Mutating an antibody Fv against a Microbacterium Ig-like domain-containing protein

Target, an Ig-like domain-containing protein from Microbacterium: MLRALDPAESPASDAYRVPWHVDRDDPAHPLIVNESPDALTYVRIHVADGDHAPDRESWGRMGPGESRELCLCGCDLDDTTVTITWFRADGELEWAWAFVL

Starting Fv (heavy H: and light L: chains, numbered sequentially; target residues carry no prefix): VH: QVQLVQSGAEVKKPGSSVKVSCKASGGTLDNFGVGWVRQAPGQGLEWVGSVFPFLGFTNYARKFQGRVTITADKSSNIAYMELTSLRFEDTAVYYCARVYLKSVTEGFVALNLVMDVWGQGTTVTVSS VL: QSALTQPPSASGSPGQSVTISCTGTYNDVGRYIYVSWYQQHAGKVPKLMIFENSRRPSGVPDRFSGSKSGNTASLTVSGLQAEDEADYYCSSKGSDPFSVVFGGGTKLTVL

Structure prediction before any mutation:
């Protein structure tokens, strides 16, 4: 449970589904798809690979259904965590989601 | 309720390193981020960096990039901040703080970057 | 890049209201600007007073209120009391992912 500073907070405003689908047919080149009906903005990818310096990519705006390939070439896939950060089209809140391969 | 308890004061020479610990109780580092904020004497608050163990993600203020390492040990529930190549201007009180996060259905989080629980502070003095 | 500008000082007499401003230097369309406010008494640790522009944590009196209009956030302390004398800092997300920025702080004096 990562929440609870203010009992007056509206729980209904927190209902938001992860917009991402990760196609892992080739785990070294996963395809990341915006499966939501909304454009997502300031999309950034953060790759943490054990001892390697984190790589960062800026993908900018991704419209509904848009996909991008992430190259994890040279990464130790068993020790790799990928974090996506983004904003909703009209949102003021930065969202984060992490996955492993 | 989460509490954060920091290691004791340090006196260091220029060019050396300091490692400050921040032990969490009443919650686990799997559930929140830890931010590090410093305050030089008579000065304001300055963000140093944060770790988000549940995301495997760490971020540093550009000013400290290359000199700071922030880590978390989930098994001991302790976060650490190590600052190297110390200078006189690094003299400050160093705070750790819980970074409030919003968890929603599907296991993702929204980051409000709000520091709602603070450690007591660790005074680091750099002098020759 | 986000920089937060606060007046260095503010003052008021007991029972009055004081408003402290926090103005961002960059406010791009679609940028996240949720502002938080922290109170710090001399020699003490900071305490969260306002988050998400206007929300109060449990235990913070309702005489502390926050608002945001455009690029400027405001903290208003009504019914000013002697114990409100402290430094006040605004904070928000910076320009880098997950980065945090603090304003320079405002010393509030109760006359």
């Amino acid at each position: 449970m990562l929440r609870a500073l203010d009992p007056a907070e509206s729980p209904a405003s927190d209902a938001y589904r992860v917009p991402w689908h990760v196609d892992r047919d080739d785990p070294a080149h996963p395809l990341i798809v915006n499966e939501s009906p909304d454009a997502l903005t300031y999309v950034r990818i953060h790759v943490a690979d054990g001892d390697h310096a984190p790589d960062r990519e800026s993908w900018g705006r991704m419209g509904p259904g848009e996909s991008r390939e992430l190259c994890l070439c040279g990464c130790d896939l068993d020790d790799t965590t990928v974090t996506i950060t983004w904003f909703r089209a009209d949102g003021e809140l930065e969202w984060a989601w992490a996955f492993v391969l | 309720q989460v509490q954060l308890v920091q290691s004791g004061a340090e006196v260091k020479k220029p060019g050396s390193s300091v490692k400050v610990s921040c032990k969490a109780s009443g919650g686990t580092l799997d559930n929140f981020g830890v931010g590090w904020v410093r305050q030089a004497p008579g000065q304001g608050l300055e963000w140093v960096g944060s770790v988000f163990p549940f995301l495997g993600f760490t971020n540093y203020a550009r000013k400290f990039q290359g000199r700071v390492t922030i880590t978390a040990d989930k098994s001991s529930n302790i976060a650490y901040m190590e600052l190297t190549s110390l200078r006189f201007e690094d003299t400050a009180v160093y705070y750790c703080a819980r970074v409030y996060l919003k968890s929603v259905t599907e296991g993702f989080v929204a980051l409000n970057l709000v520091m709602d629980v603070w450690g007591q502070g660790t005074t680091v003095t750099v002098s020759s | 890049q986000s920089a937060l500008t606060q007046p260095p000082s503010a003052s008021g007499s007991p029972g009055q209201s004081v408003t402290i401003s926090c103005t961002g230097t960059y406010n791009d369309v679609g940028r996240y600007i949720y502002v938080s406010w922290y109170q710090q008494h001399a020699g003490k640790v900071p305490k969260l007073m306002i988050f998400e522009n206007s929300r109060r944590p449990s235990g913070v009196p309702d005489r502390f209120s926050g608002s945001k209009s455009g690029n400027t956030a405001s903290l208003t302390v009504s019914g000013l009391q002697a114990e409100d004398e402290a430094d006040y800092y605004c904070s928000s997300k910076g320009s880098d992912p997950f980065s945090v920025v603090f304003g320079g702080g405002t010393k509030l004096t109760v006359l």

All structures and mutation effects were computed predictions, not measurements.

In round 1, introducing H:Y100F, H:A110K, L:Y32P and L:R55K was predicted to leave binding about the same, so the start remained the incumbent. H:K110 lay against L93 and W95 as alanine had, while H:F100 lost A4 and L5, and L:P32 lost F87. The pose shifted, trading the H:E106 salt bridge to R17 for new hydrogen bonds to the target backbone, perhaps an even exchange.

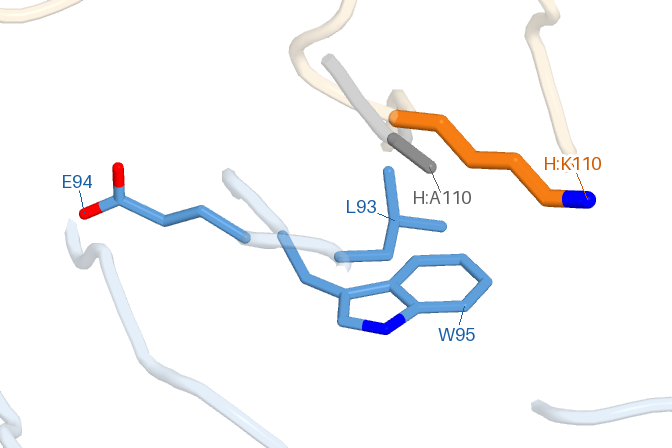
H:A110K beside L93, E94 and W95, with the old side chain gray, the new one orange and target residues blue. Throughout, dashed lines are the polar contacts of just the one model drawn; some don't hold up in repeat predictions, and the text doesn't count them.

In round 2, the H:T105V, L:R31P, L:S58P, L:K93L variant lost to the incumbent on predicted affinity. L:R31 had rested on Y42, and L:K93 on F87 and E94. The variant could not be placed reliably, leaving the cause open, though removing a positive charge beside E94 may have contributed.

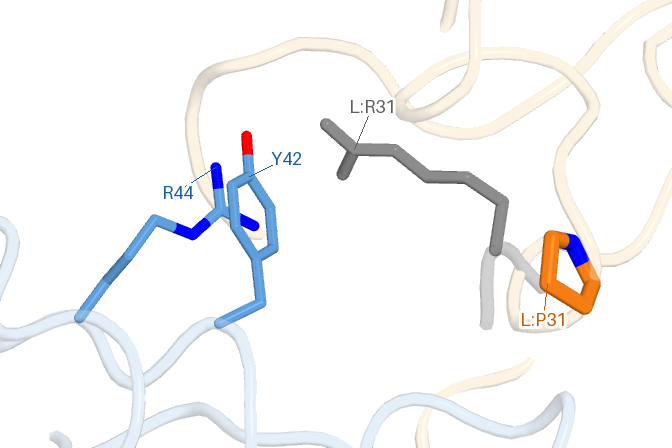
L:R31P with Y42 and R44.

In round 3, the H:Y100F, L:P97S variant was predicted to perform far better against the target and became the incumbent. In CDR-L3, proline had leaned on R44 and H46; serine hydrogen-bonded to H46 and T85, as proline's side chain cannot. H:F100 only grazed L5, and a shift in pose paired the H:G107 backbone with A98. Since H:Y100F had also appeared in the earlier tie, serine seemed the likelier contributor, though neither was tested alone.

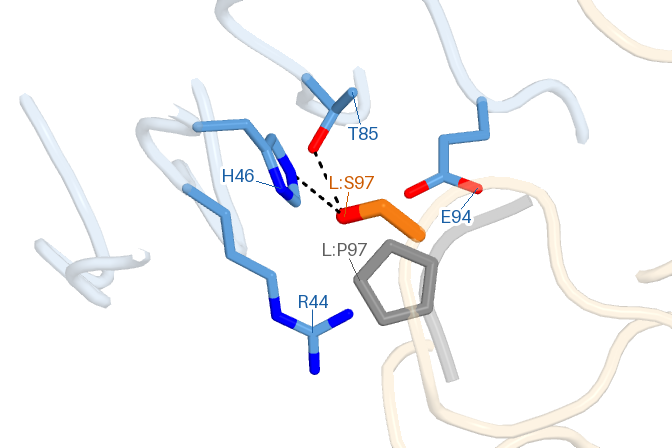
L:P97S with R44, H46, T85 and E94.

In round 4, the modelled H:K102R, H:G107P, L:N27D, L:S97M variant bound far less favorably than the incumbent. No dependable pose emerged. Proline, lacking an amide hydrogen and restricting the backbone, may have disrupted pairing with A98, while methionine lacked the hydroxyl that suited H46 and T85.

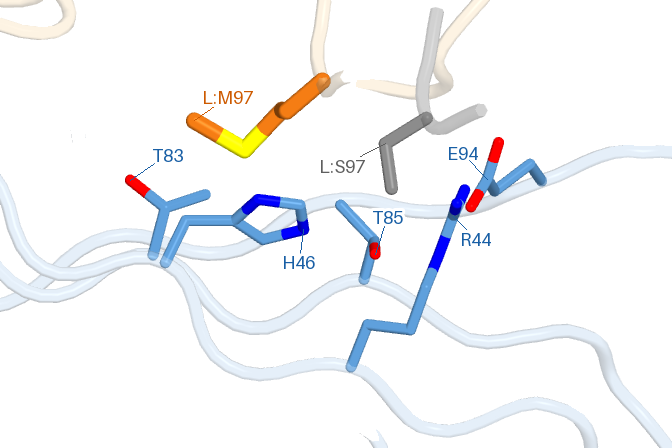
L:S97M with H46, T85 and E94.

In round 5, a binder carrying H:F57I, H:F108Y, H:V109I and L:S97P was expected to bind less strongly. H:I57 moved from H46 to T83, H:Y108 bonded to the Y16 backbone but left W86, and H:I109 stayed paired with A96. Restoring L:P97 removed the hydrogen bonds to H46 and T85, plausibly part of the cost.

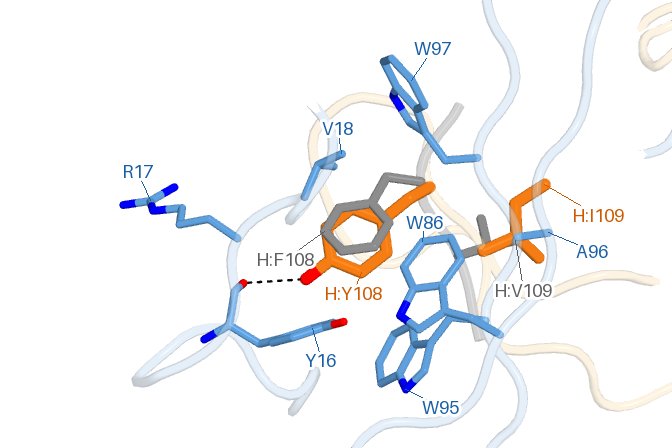
H:F108Y and H:V109I with Y16, W86, W95, A96 and W97.

In round 6, introducing H:G107E, H:A110S and H:L111A lowered predicted binding. The Fv adopted a different pose, with H:E107 forming a salt bridge to R17 and pairing with V18 instead of A98. H:S110 gave up most of alanine's contact with L93 and W95, and H:A111 lost the backbone bond to E94. The new contacts apparently could not replace the original CDR-H3 alignment.

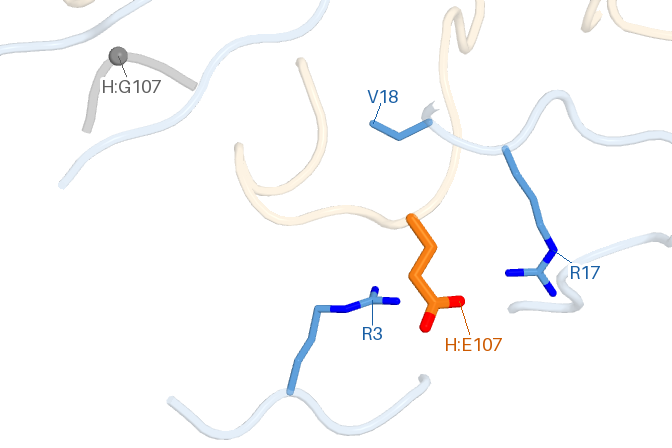
H:G107E with R3, R17 and V18, the old binder overlaid on the new pose.

In round 7, the H:F100Y, L:F98Y variant lost heavily to the incumbent on predicted affinity. Each mutation added just a hydroxyl, yet the pose became uncertain. H:F100 had only brushed L5, whereas L:F98 had sat against E94, W95 and A96, where an extra polar group may have fitted poorly.

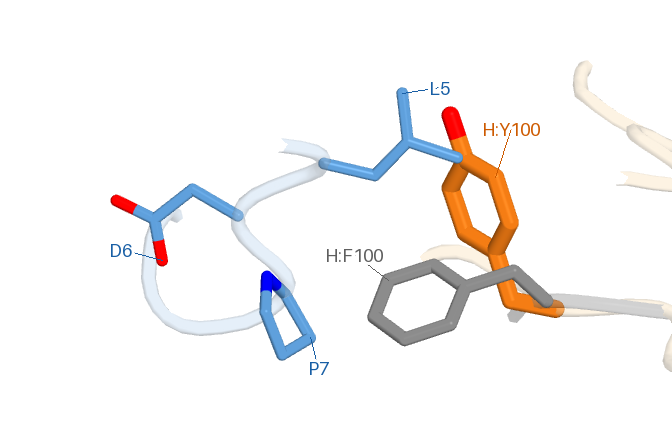
H:F100Y with L5, D6 and P7, the variant overlaid on the earlier pose.

In round 8, the modelled H:D116G, L:Y32I, L:F51Y, L:S97Y variant bound far less favorably and had no trustworthy placement. H:D116 and L:F51 had made little or no contact, while L:Y32 had touched E92. Tyrosine may have been too bulky for serine's place beside H46 and T85, despite retaining a hydroxyl.

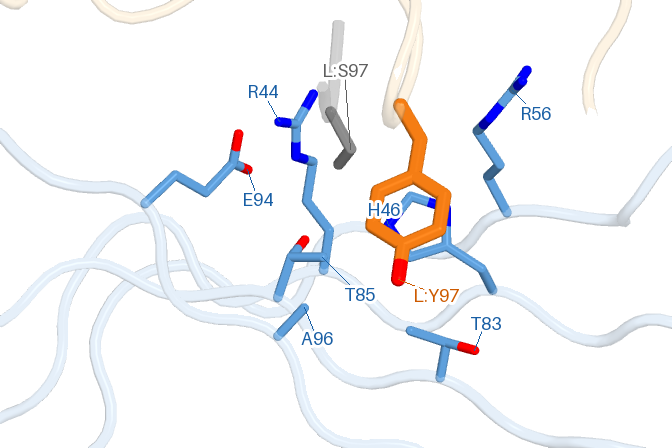
L:S97Y with R44, H46, T85 and E94.

In round 9, a binder carrying H:V104A, H:V114I, L:V29N and L:K93Y was expected to bind much less strongly. L:Y93 lost lysine's salt bridge to E94 and its contact with F87. The smaller H:A104 scarcely reached W95, L:N29 lost the backbone hydrogen bond to Y42, and H:I114 remained off the interface. Any of these losses could have mattered.

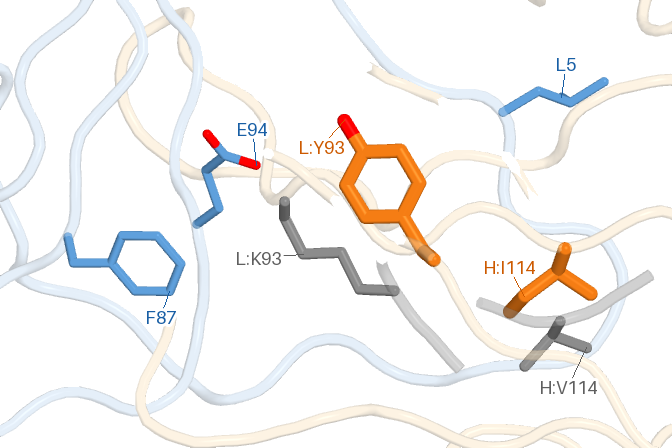
L:K93Y and H:V114I with L5, F87 and E94.

In round 10, introducing H:F57L and L:F98K sharply lowered predicted binding. H:L57 kept H46 and added T83. L:K98 abandoned phenylalanine's contacts along E94, W95 and A96 and sat near R44 and R56, suggesting that charge repulsion compounded the lost packing.

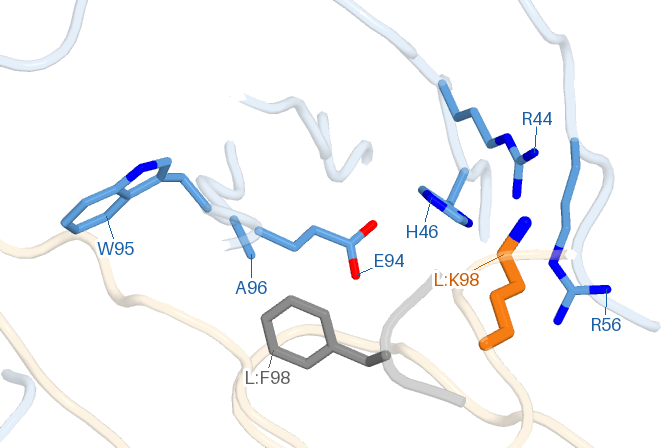
L:F98K with R44, R56, E94, W95 and A96.

In round 11, the H:K102Y, H:V114A, L:K93R variant won on predicted affinity and became the incumbent. Where lysine had skimmed E9 and L93, H:Y102 settled against P11 and L93, nonpolar partners that probably suited its ring. L:R93 preserved the E94 salt bridge and F87 contact. Neither H:V114 nor H:A114 steadily touched the target.

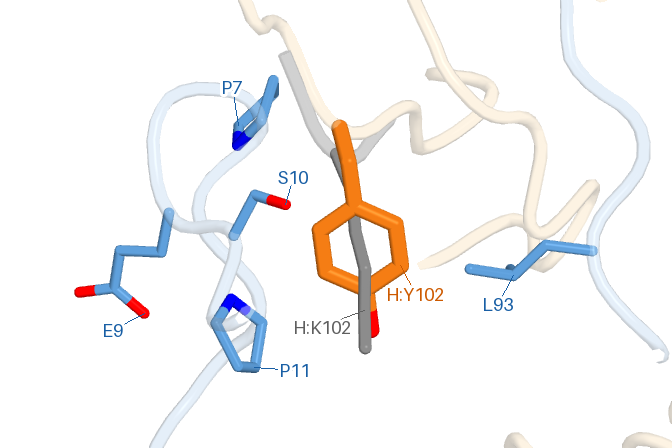
H:K102Y with E9, P11 and L93.

In round 12, the H:A110R, L:V29D, L:G30D variant was predicted to perform far worse against the target. L:D29 lost valine's packing and backbone bond with Y42, L:D30 found no partner, and H:Y102 left P11. H:R110 still lay on L93 and W95. Because lysine there had been tolerated in round 1, the aspartates seemed the stronger suspects.

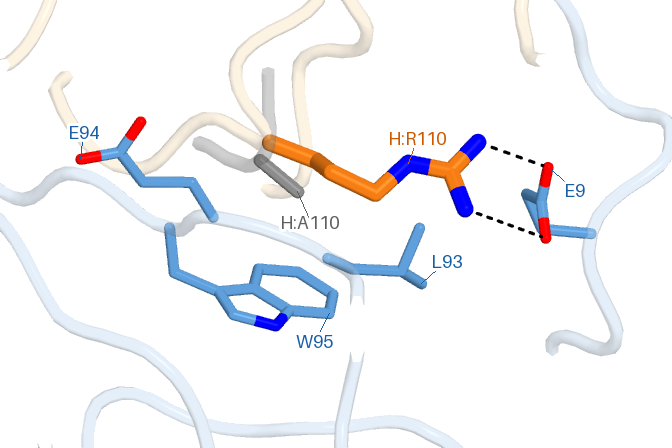
H:A110R with E9, L93, E94 and W95.

In round 13, the modelled H:T105E, H:L113Y, L:R31G, L:R55M variant bound more favorably and replaced the incumbent. H:L113 had made no lasting contact, but tyrosine reached E94, both packing against it and hydrogen-bonding. That was the clearest candidate for the gain, since H:E105 merely brushed V18, L:G31 grazed E92, and L:M55 had no steady partner.

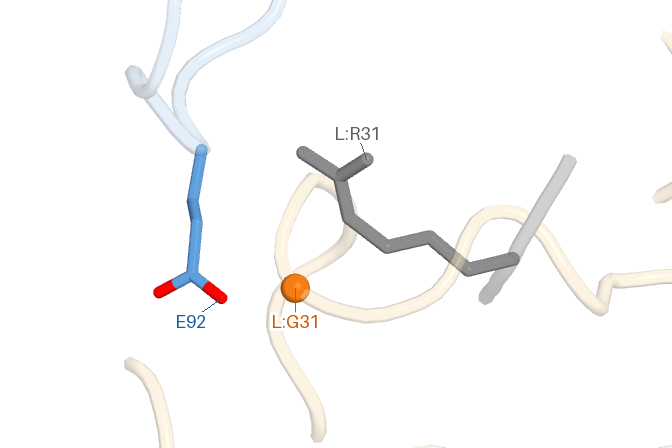
L:R31G with E92, the old binder overlaid on the new pose.

In round 14, a binder carrying H:L55A and H:F108Y was expected to bind much less strongly. H:A55 replaced leucine's glancing contacts with packing against T83. As in round 5, H:Y108 gained a bond to the Y16 backbone and lost W86, suggesting that this largely aromatic site preferred phenylalanine. Elsewhere, L:N53 and L:K68 lost their polar links to E92.

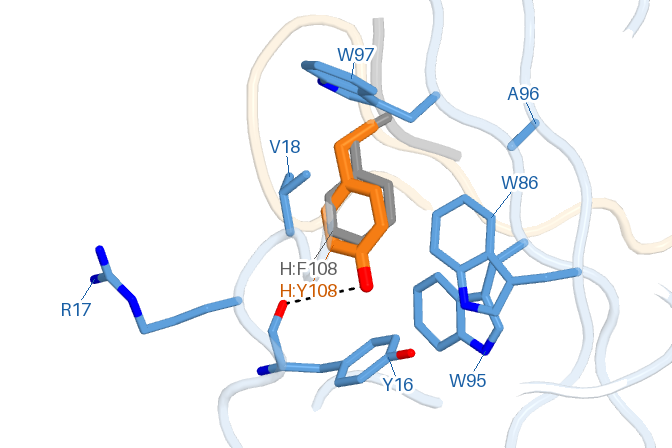
H:F108Y with Y16, V18, W86, W95 and W97.

In round 15, introducing H:D116A, L:G31N and L:R93L greatly lowered predicted binding. The first two positions had little or no contact before or after. L:L93 lost arginine's E94 salt bridge and F87 contact, and the shifted pose broke the L:D96 salt bridge to R44. This again suggested that a positive charge was useful here, even with R44 nearby.

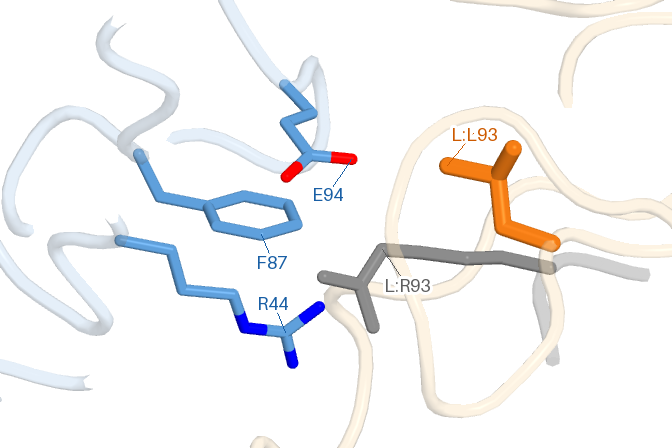
L:R93L with R44, F87 and E94.

The round 13 design was the best overall, with far better predicted binding than the start. It carried H:Y100F, H:K102Y, H:T105E, H:L113Y, H:V114A, L:R31G, L:R55M, L:K93R and L:P97S.

Final sequence: VH: QVQLVQSGAEVKKPGSSVKVSCKASGGTLDNFGVGWVRQAPGQGLEWVGSVFPFLGFTNYARKFQGRVTITADKSSNIAYMELTSLRFEDTAVYYCARVFLYSVEEGFVALNYAMDVWGQGTTVTVSS VL: QSALTQPPSASGSPGQSVTISCTGTYNDVGGYIYVSWYQQHAGKVPKLMIFENSMRPSGVPDRFSGSKSGNTASLTVSGLQAEDEADYYCSSRGSDSFSVVFGGGTKLTVL

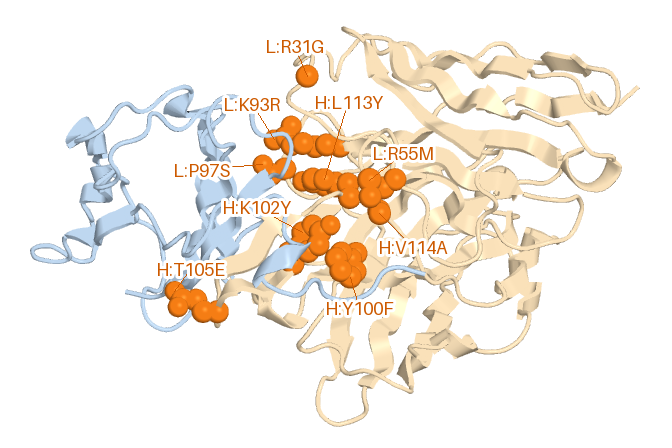
The final complex, with the target pale blue, the binder pale orange and side chains that differ from the start as orange spheres.

Because mutations came in groups, preferences at single positions remained inferences. The predictions favored a CDR-H3 whose backbone paired with A98, A96 and E94 through H:G107, H:V109 and H:L111. Around that pairing they favored nonpolar packing: H:F108 among Y16, V18, W86, W95 and W97, H:V104 and H:A110 on W95, and an aromatic H:Y102 on L93. H:Y113 supplied a ring and a hydrogen bond at E94.

On the light chain, the predictions favored a small hydrogen-bonding L:S97 at H46 and T85, a nonpolar ring at L:F98, a long positive side chain such as L:R93 facing E94, and L:V29 against Y42. They disfavored variants that replaced L:S97 with proline or something bulky, removed the charge of L:R93, added a hydroxyl to H:F108 or L:F98, put lysine in place of L:F98, made L:V29 polar, or replaced H:G107.